The target was [ribosomal protein bS18]-alanine N-acetyltransferase from Oscillospiraceae.

Target sequence: MLPAHLEQVKALLDLCFGDSAWTMESLRSQLDKSDSRCTVAVEYDRIIGFLAFEQVLDEGSIVEVAVHPDCRRKGIARSLITAAIQSAEGLDSIFLEVRESNTSAIRLYESLGFERIGVRKGYYQKPKEDAVIMNLSISVCNAPNP

Starting minibinder sequence: GPEFDFTDSKSYEPVIRLDKDNNLVISVYDRNGKEVAKEEYAGVDDEDERFKIIEDFFKEFFKALREYRRKN

Computed backbone of the complex, before any changes:
């Protein structure tokens, strides 16, 4: 993701998350973090997907995933997450949080090898909802040495 | 195979582009906006084929990046 993508990604996040979307300031801050990688998927000239990935030491985190509602069922989320998993080779694991009600996202993560490891009560707002915490162990999935 | 023009950037910014006629373009930029990798794939009609191409590209890219960083 490049600075030129900020306005379209903000619009995508607003479309996907409404009142829960990151502010422009938070999105810009995410792009500027040295331990962050932001991936976009583009159809023609339109940004249709976004993923933010953070790394601290041996741990990765998928911080946000958004796919344009009209472009769901095209495997965009799977492609973005797969790119993030490949970027994390050499780490111990990847963590994420997801709304408990988002059963389609949970199933996608499970199909990619993520496991449910816990719950954070009341983590999400608007509406208030618990988060499922999921983890992918990298050393099991990708062989530890090249 | 793909050629990668790595820099000393701590992070790389992938862009996955779906173009008309089922063309797939994968680009990777450094933090200064330099294109360090680009591959184009024509006529990728099948979603599973597209996913495998993306998976294989990033597997190769990040493997090569780790080797580059180990040497430098």
């Amino acid at each position: 993701m490049l600075p030129a993508h900020l306005e379209q990604v903000k619009a995508l996040l607003d479309l996907c998350f409404g009142d829960s979307a990151w502010t422009m300031e938070s999105l810009r801050s995410q792009l500027d973090k040295s331990d962050s990688r932001c991936t976009v998927a583009v159809e023609y000239d339109r940004i249709i997907g976004f993923l933010a990935f953070e790394q601290v030491l041996d741990e990765g985190s998928i911080v946000e995933v958004a796919v344009h509602p009209d472009c769901r069922r095209k495997g965009i989320a799977r492609s973005l997450i797969t790119a993030a998993i490949q970027s994390a080779e050499g780490l111990d694991s990847i963590f994420l949080e997801v709304r408990e009600s988002n059963t389609s996202a949970i199933r996608l993560y499970e199909s990619l090898g993520f496991e449910r490891i816990g719950v954070r009560k009341g983590y999400y707002q608007k509406p208030k909802e618990d988060a499922v915490i999921m983890n992918l162990s990298i050393s099991v999935c990708n062989a530890p040495n090249p | 195979g793909p050629e990668f023009d790595f820099t000393d950037s701590k992070s790389y910014e992938p862009v996955i582009r779906l173009d008309k006629d089922n063309n797939l373009v994968i680009s990777v930029y450094d933090r200064n906006g330099k294109e360090v990798a680009k591959e184009e794939y024509a006529g990728v009609d099948d979603e599973d084929e597209r996913f495998k191409i993306i998976e294989d590209f990033f597997k190769e890219f990040f493997k090569a990046l780790r080797e580059y960083r180990r040497k430098n």

All structures and binding outcomes described here came from computation, and none was measured.

I16M, in the binder's first strand, was predicted to be severely damaging. Met16 kept the backbone hydrogen bonds to target Val40 and Val42 and reached further, to Ser79, Leu80 and Ala83. However, binder Ser11, Pro14 and Arg17 lost hydrogen bonds, suggesting that the longer side chain unseated the surrounding strand. The starting design remained the template.

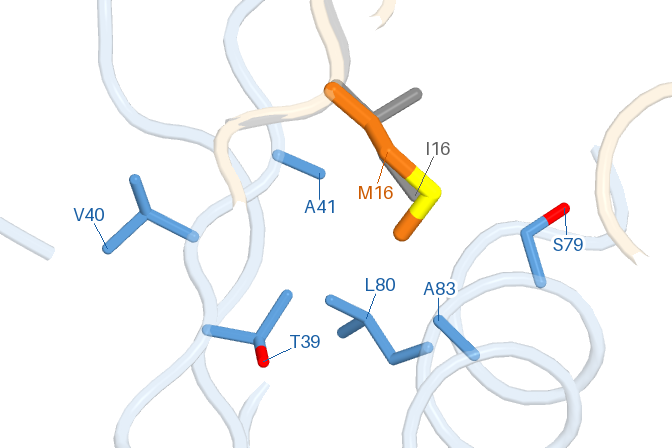
I16M near target Val40, Ser79, Leu80 and Ala83, with the old side chain gray, the new one orange and target residues blue. The close-ups each come from a single predicted structure, whose polar contacts are dashed; the text goes by what most predictions agree on, which may be fewer bonds.

The mutant combining V15L and D48Q ranked far worse. Leu15 added target Val42 to its packing against Val40, but neighboring Pro14 lost its backbone bond to Val40. In the binder's helix, Asp48 had grazed target Arg78, whereas neutral Gln48 found no steady partner. Either substitution could have been responsible.

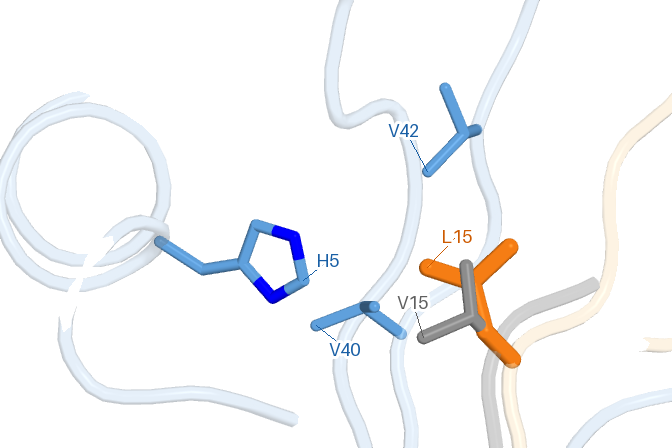
V15L with target His5, Val40 and Val42.

Together, D19I and F51W were computed to be highly unfavorable, and the complex could not be modelled reliably. Binder Asp19 had only brushed target Tyr44, while Phe51 had rested on Arg78 and Thr82 of a target helix. Tryptophan may have been too bulky there, but its effect was not isolated.

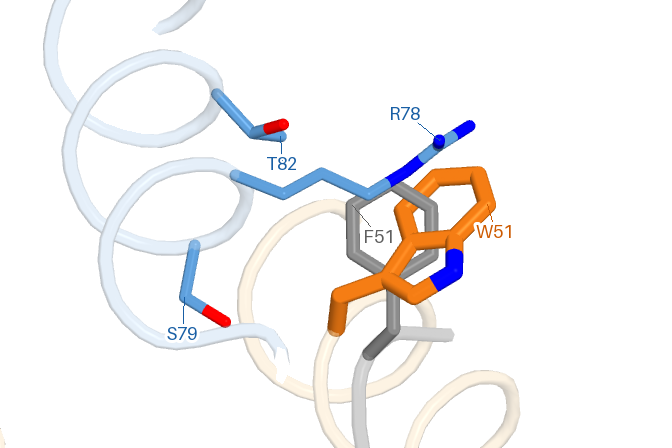
F51W with target Arg78, Ser79 and Thr82.

E47M, E55S and K59R, all in the binder's helix, made a mutant that ranked much worse. Met47 still lay against target Lys74 but could not replace the glutamate's hydrogen bond to the Gly75 backbone. Ser55 gave up packing on target Thr82, and both it and Arg59 hydrogen-bonded to Gln86. These gains came with lost bonds at binder positions 11, 13 and 14.

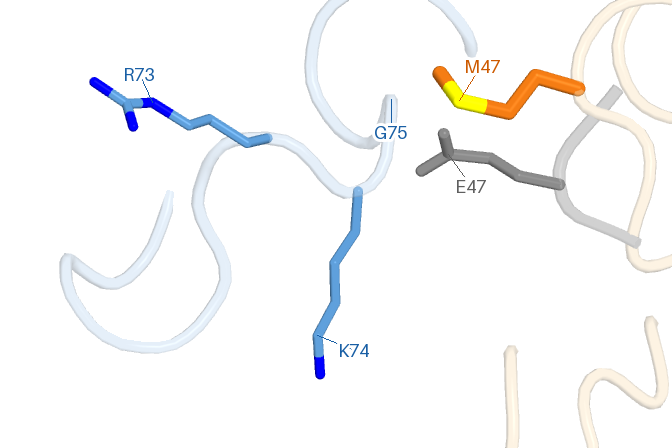
E47M with target Arg73, Lys74 and Gly75.

R17I with L18R was predicted to be very damaging and left no dependable pose. Binder Arg17 had packed against target Val42 and bonded to the Tyr44 backbone, while Leu18 had paired with the backbones of both. Losing one arginine or burying the other might have disrupted this end of the strand.

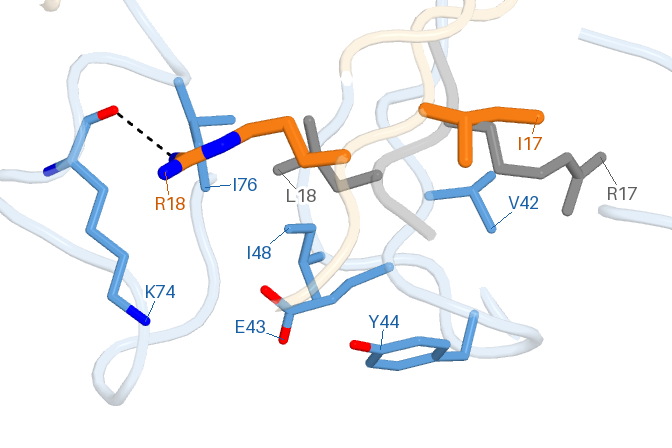
L18R and R17I with target Val42, Glu43, Tyr44 and Ile76.

E13H was predicted to be advantageous, and this mutant became the template. Like the glutamate, His13 lay against target Met1 and bonded to the Cys38 backbone. It also paired with the Met1 backbone, packed on Leu31 and Arg37, and bonded to the Leu31 backbone. A flat ring able to both pack and hydrogen-bond seemed to suit this site, even though binder Ser11 and Arg31 lost hydrogen bonds.

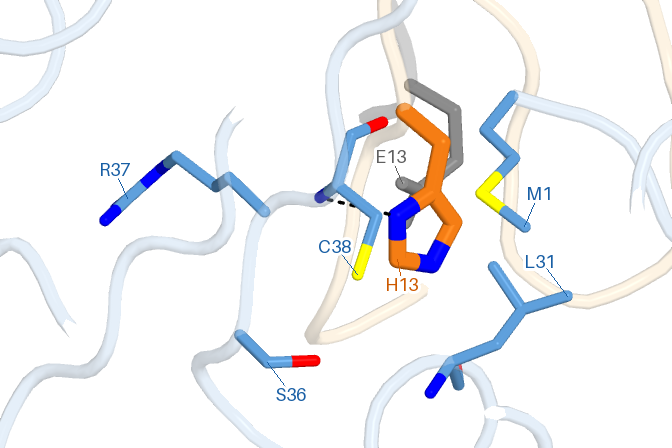
E13H with target Met1, Leu31, Arg37 and Cys38.

The combination of D19L, E55K and F62W ranked better, and all three were carried forward. Each kept its predecessor's target partners: Leu19 skimmed Tyr44, Lys55 lay on Thr82 and Gln86, and Trp62 covered Arg37, Gln86 and Ser87. Small shifts elsewhere included binder His13 settling against target Cys38. The contacts did not clearly explain the gain or single out a substitution.

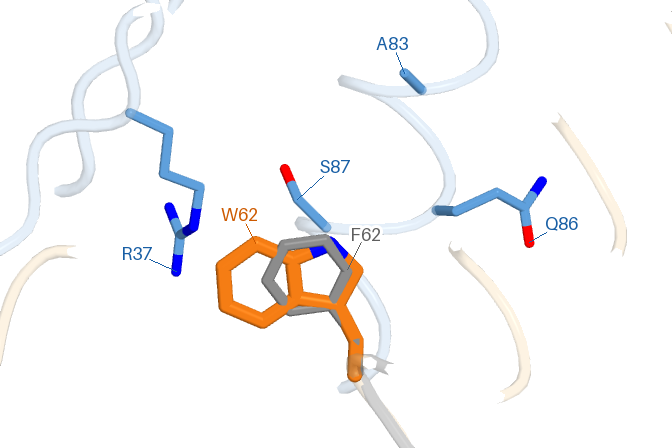
F62W with target Arg37, Gln86 and Ser87.

L19F plus K20L was computed to be strongly unfavorable. The binder strand slid along the target, so that Leu18 paired with target Val40 and Leu20 with Val42, while His13 lost its hold on Met1. Lys20 had rested on target Tyr44, but Leu20 tucked against Ala41 and Ile76, and Phe19 met Val42. The added hydrophobicity may have encouraged this different register.

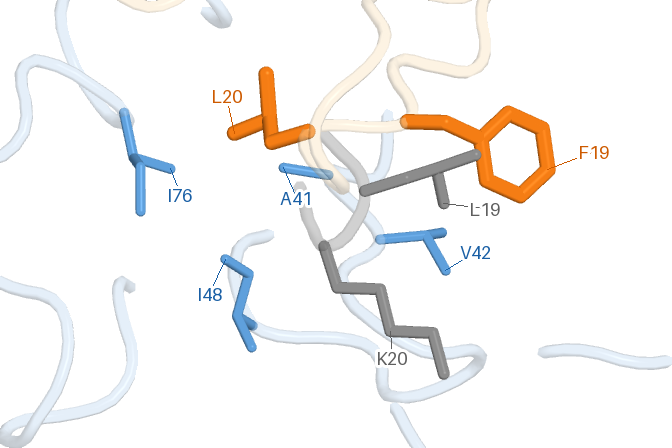
K20L and L19F with target Ala41, Val42 and Ile76, the old binder laid onto the new pose.

On its own, I16V ranked worse. The backbone bonds to target Val40 and Val42 survived, and binder Val15 lost contact with target Met1, a modest change that hardly explained the drop. Since both the smaller valine and the longer methionine fared worse, isoleucine probably fitted this space most closely.

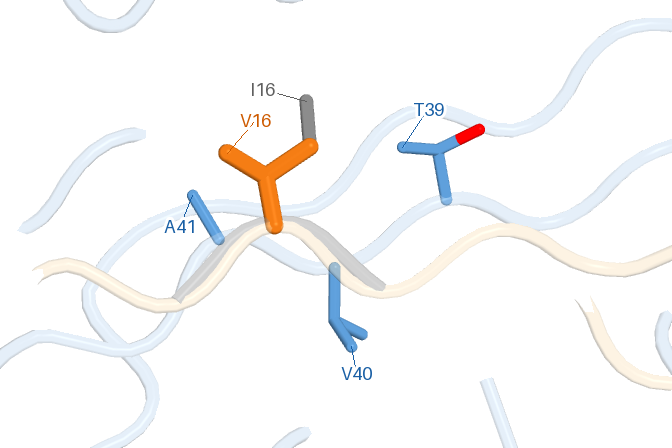
I16V with target Thr39, Val40 and Ala41.

A mutant carrying H13E, I16P and L19E was predicted to be severely damaging, with no credible placement of the binder. It gave up the histidine ring and put a charge near target Tyr44. Proline was the likeliest cause, since it lacks the backbone NH that binder position 16 needed for full strand pairing, although it was not tested alone.

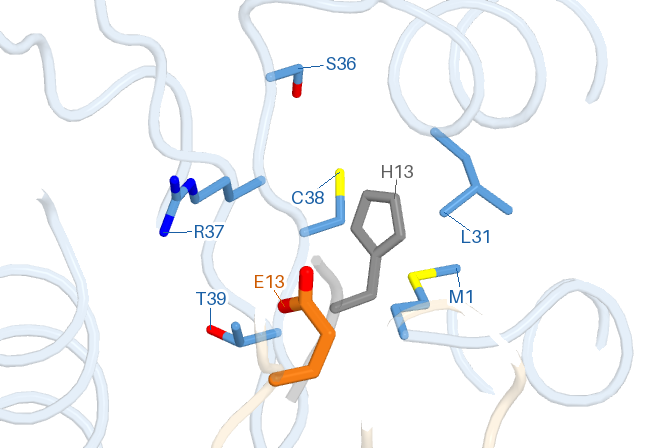
H13E with target Met1, Leu31, Arg37 and Cys38.

I16V, L19E and K20W together ranked far worse. The strand slipped again: Trp20 paired with target Val42 and packed on Ala41, Ile76 and Ser79, Glu19 met Val42, and Val16 lost its backbone bonds. Both slipped mutants had a hydrophobic residue in place of binder Lys20, suggesting that the lysine helped set the register by resisting burial.

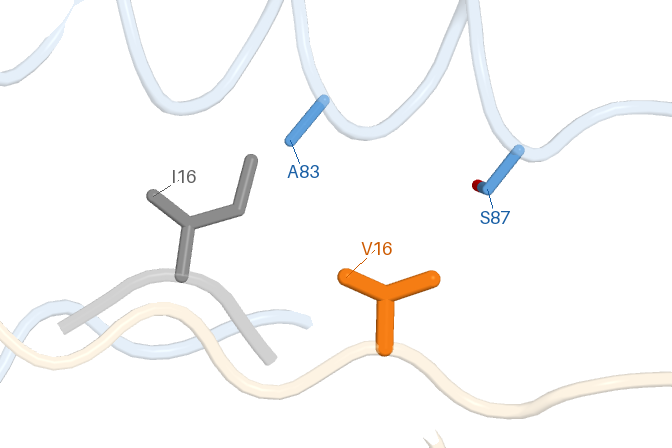
I16V with target Ala83 and Ser87, the old binder laid onto the new pose.

P14Q was predicted to be tolerated, with no clear gain, so the template kept its proline. Gln14 retained the contacts with target Met1, Thr39 and Val40 and added hydrogen bonds to Thr39 and the Cys38 backbone. Binder His13 and Val15 loosened their contacts with Met1, which may have offset the additions.

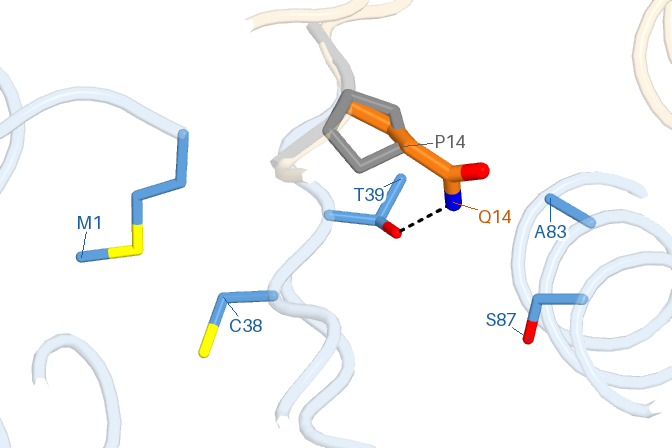
P14Q with target Met1, Cys38 and Thr39.

D48E with W62R was computed to be favorable and gave the next template. Glu48 preserved the salt bridge that Asp48 had by then formed with target Arg78. Arg62 left target Arg37 and stretched along Gln86, Ser87, Ala88 and Glu89, where a long, positive side chain plausibly suited the polar, acidic surface. The salt bridge to Glu89 passed from binder Arg66 to Arg69. Neither substitution could be credited alone.

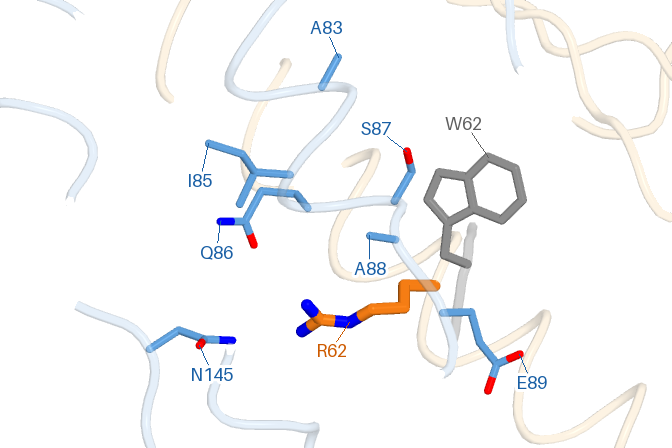
W62R with target Gln86, Ser87, Ala88 and Glu89.

The L18A and R69Y mutant ranked about level with the template and was not adopted. Ala18 kept the backbone bonds to target Val42 and Tyr44, suggesting that this position contributed mainly through its main chain. Tyr69 lost the salt bridge to target Glu89, while binder Lys10 and Ser11 gained contacts with the target loop around Asp35.

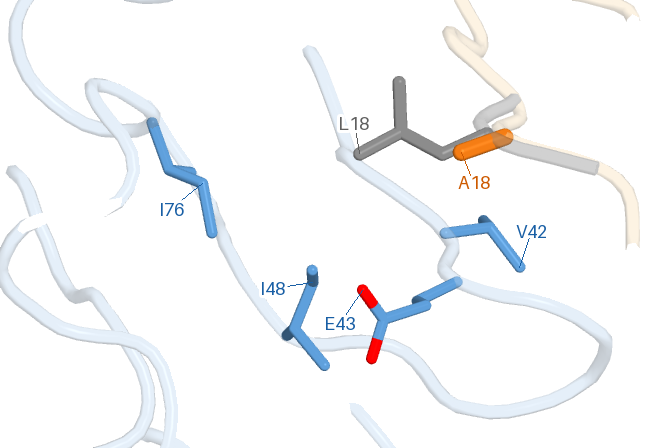
L18A with target Val42, Glu43 and Ile76.

The charge reversal E47K was also predicted to be tolerated, and the template stayed unchanged. Glu47 had packed on target Lys74, bonded to the Gly75 backbone and formed a salt bridge with Arg78. Lys47 bonded to the Arg73 backbone instead, so this loop apparently accepted either charge.

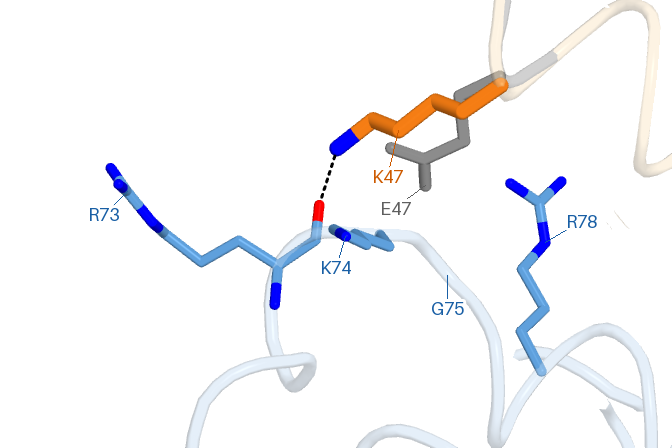
E47K with target Arg73, Lys74, Gly75 and Arg78.

Pairing L19I with F58L was computed to be very unfavorable, and no trustworthy pose emerged. Binder Phe58 had spanned target Ala83, Gln86 and Ser87, a surface that leucine might cover less well. Yet both mutants containing Ile19 lacked a reliable pose, so that substitution was also suspect despite the position's slight contact with target Tyr44.

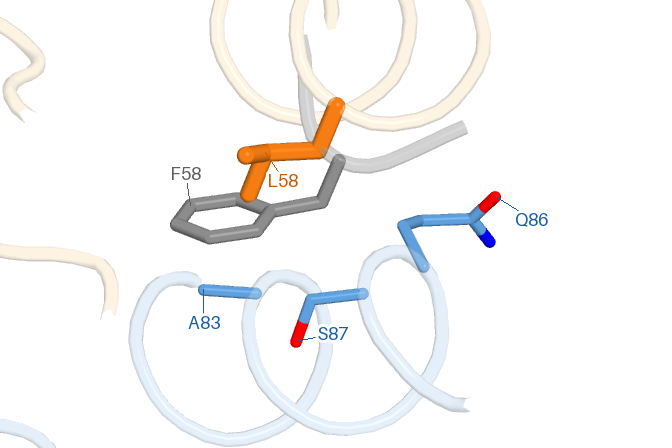
F58L with target Ala83, Gln86 and Ser87.

The best design carried E13H, D19L, D48E, E55K and F62R relative to the start. It ranked far better than the starting design, and its interface was modelled with confidence.

Final sequence: GPEFDFTDSKSYHPVIRLLKDNNLVISVYDRNGKEVAKEEYAGVDDEEERFKIIKDFFKEFRKALREYRRKN

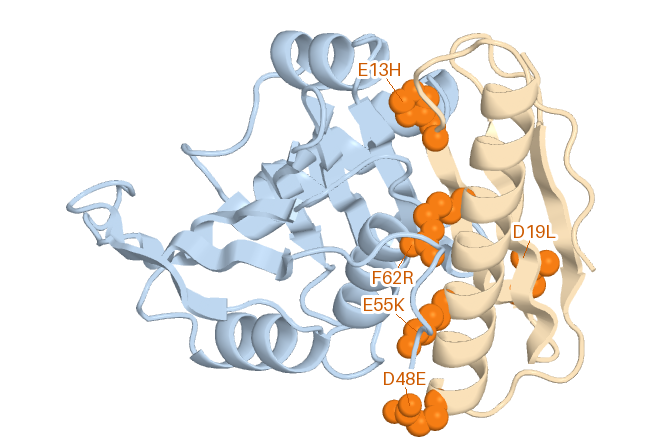
The final complex, with the target pale blue, the binder pale orange and side chains that differ from the start as orange spheres.

For this target, the predictions favor a binder strand whose positions 14, 16 and 18 pair with the backbone of target Val40, Val42 and Tyr44. The clearest side-chain preferences were histidine at 13, against target Met1, Leu31 and Arg37, and isoleucine at 16. Position 14 accepted proline or glutamine, and 18 accepted leucine or alanine.

Alongside the strand, the favored binder helix laid Phe51 and Phe58 on the target helix from Arg78 to Ser87, with Lys55 over Thr82 and Gln86. It placed an acid at 48 for target Arg78 and Arg62 near Glu89, while position 47 took either glutamate or lysine.

The predictions argue against methionine or valine at binder position 16. On weaker evidence from combined substitutions, they also discourage proline at 16, isoleucine at 19, hydrophobic replacements for Lys20 and resizing either helix phenylalanine. Extra local contacts did not help when they came with a loosened or shifted strand.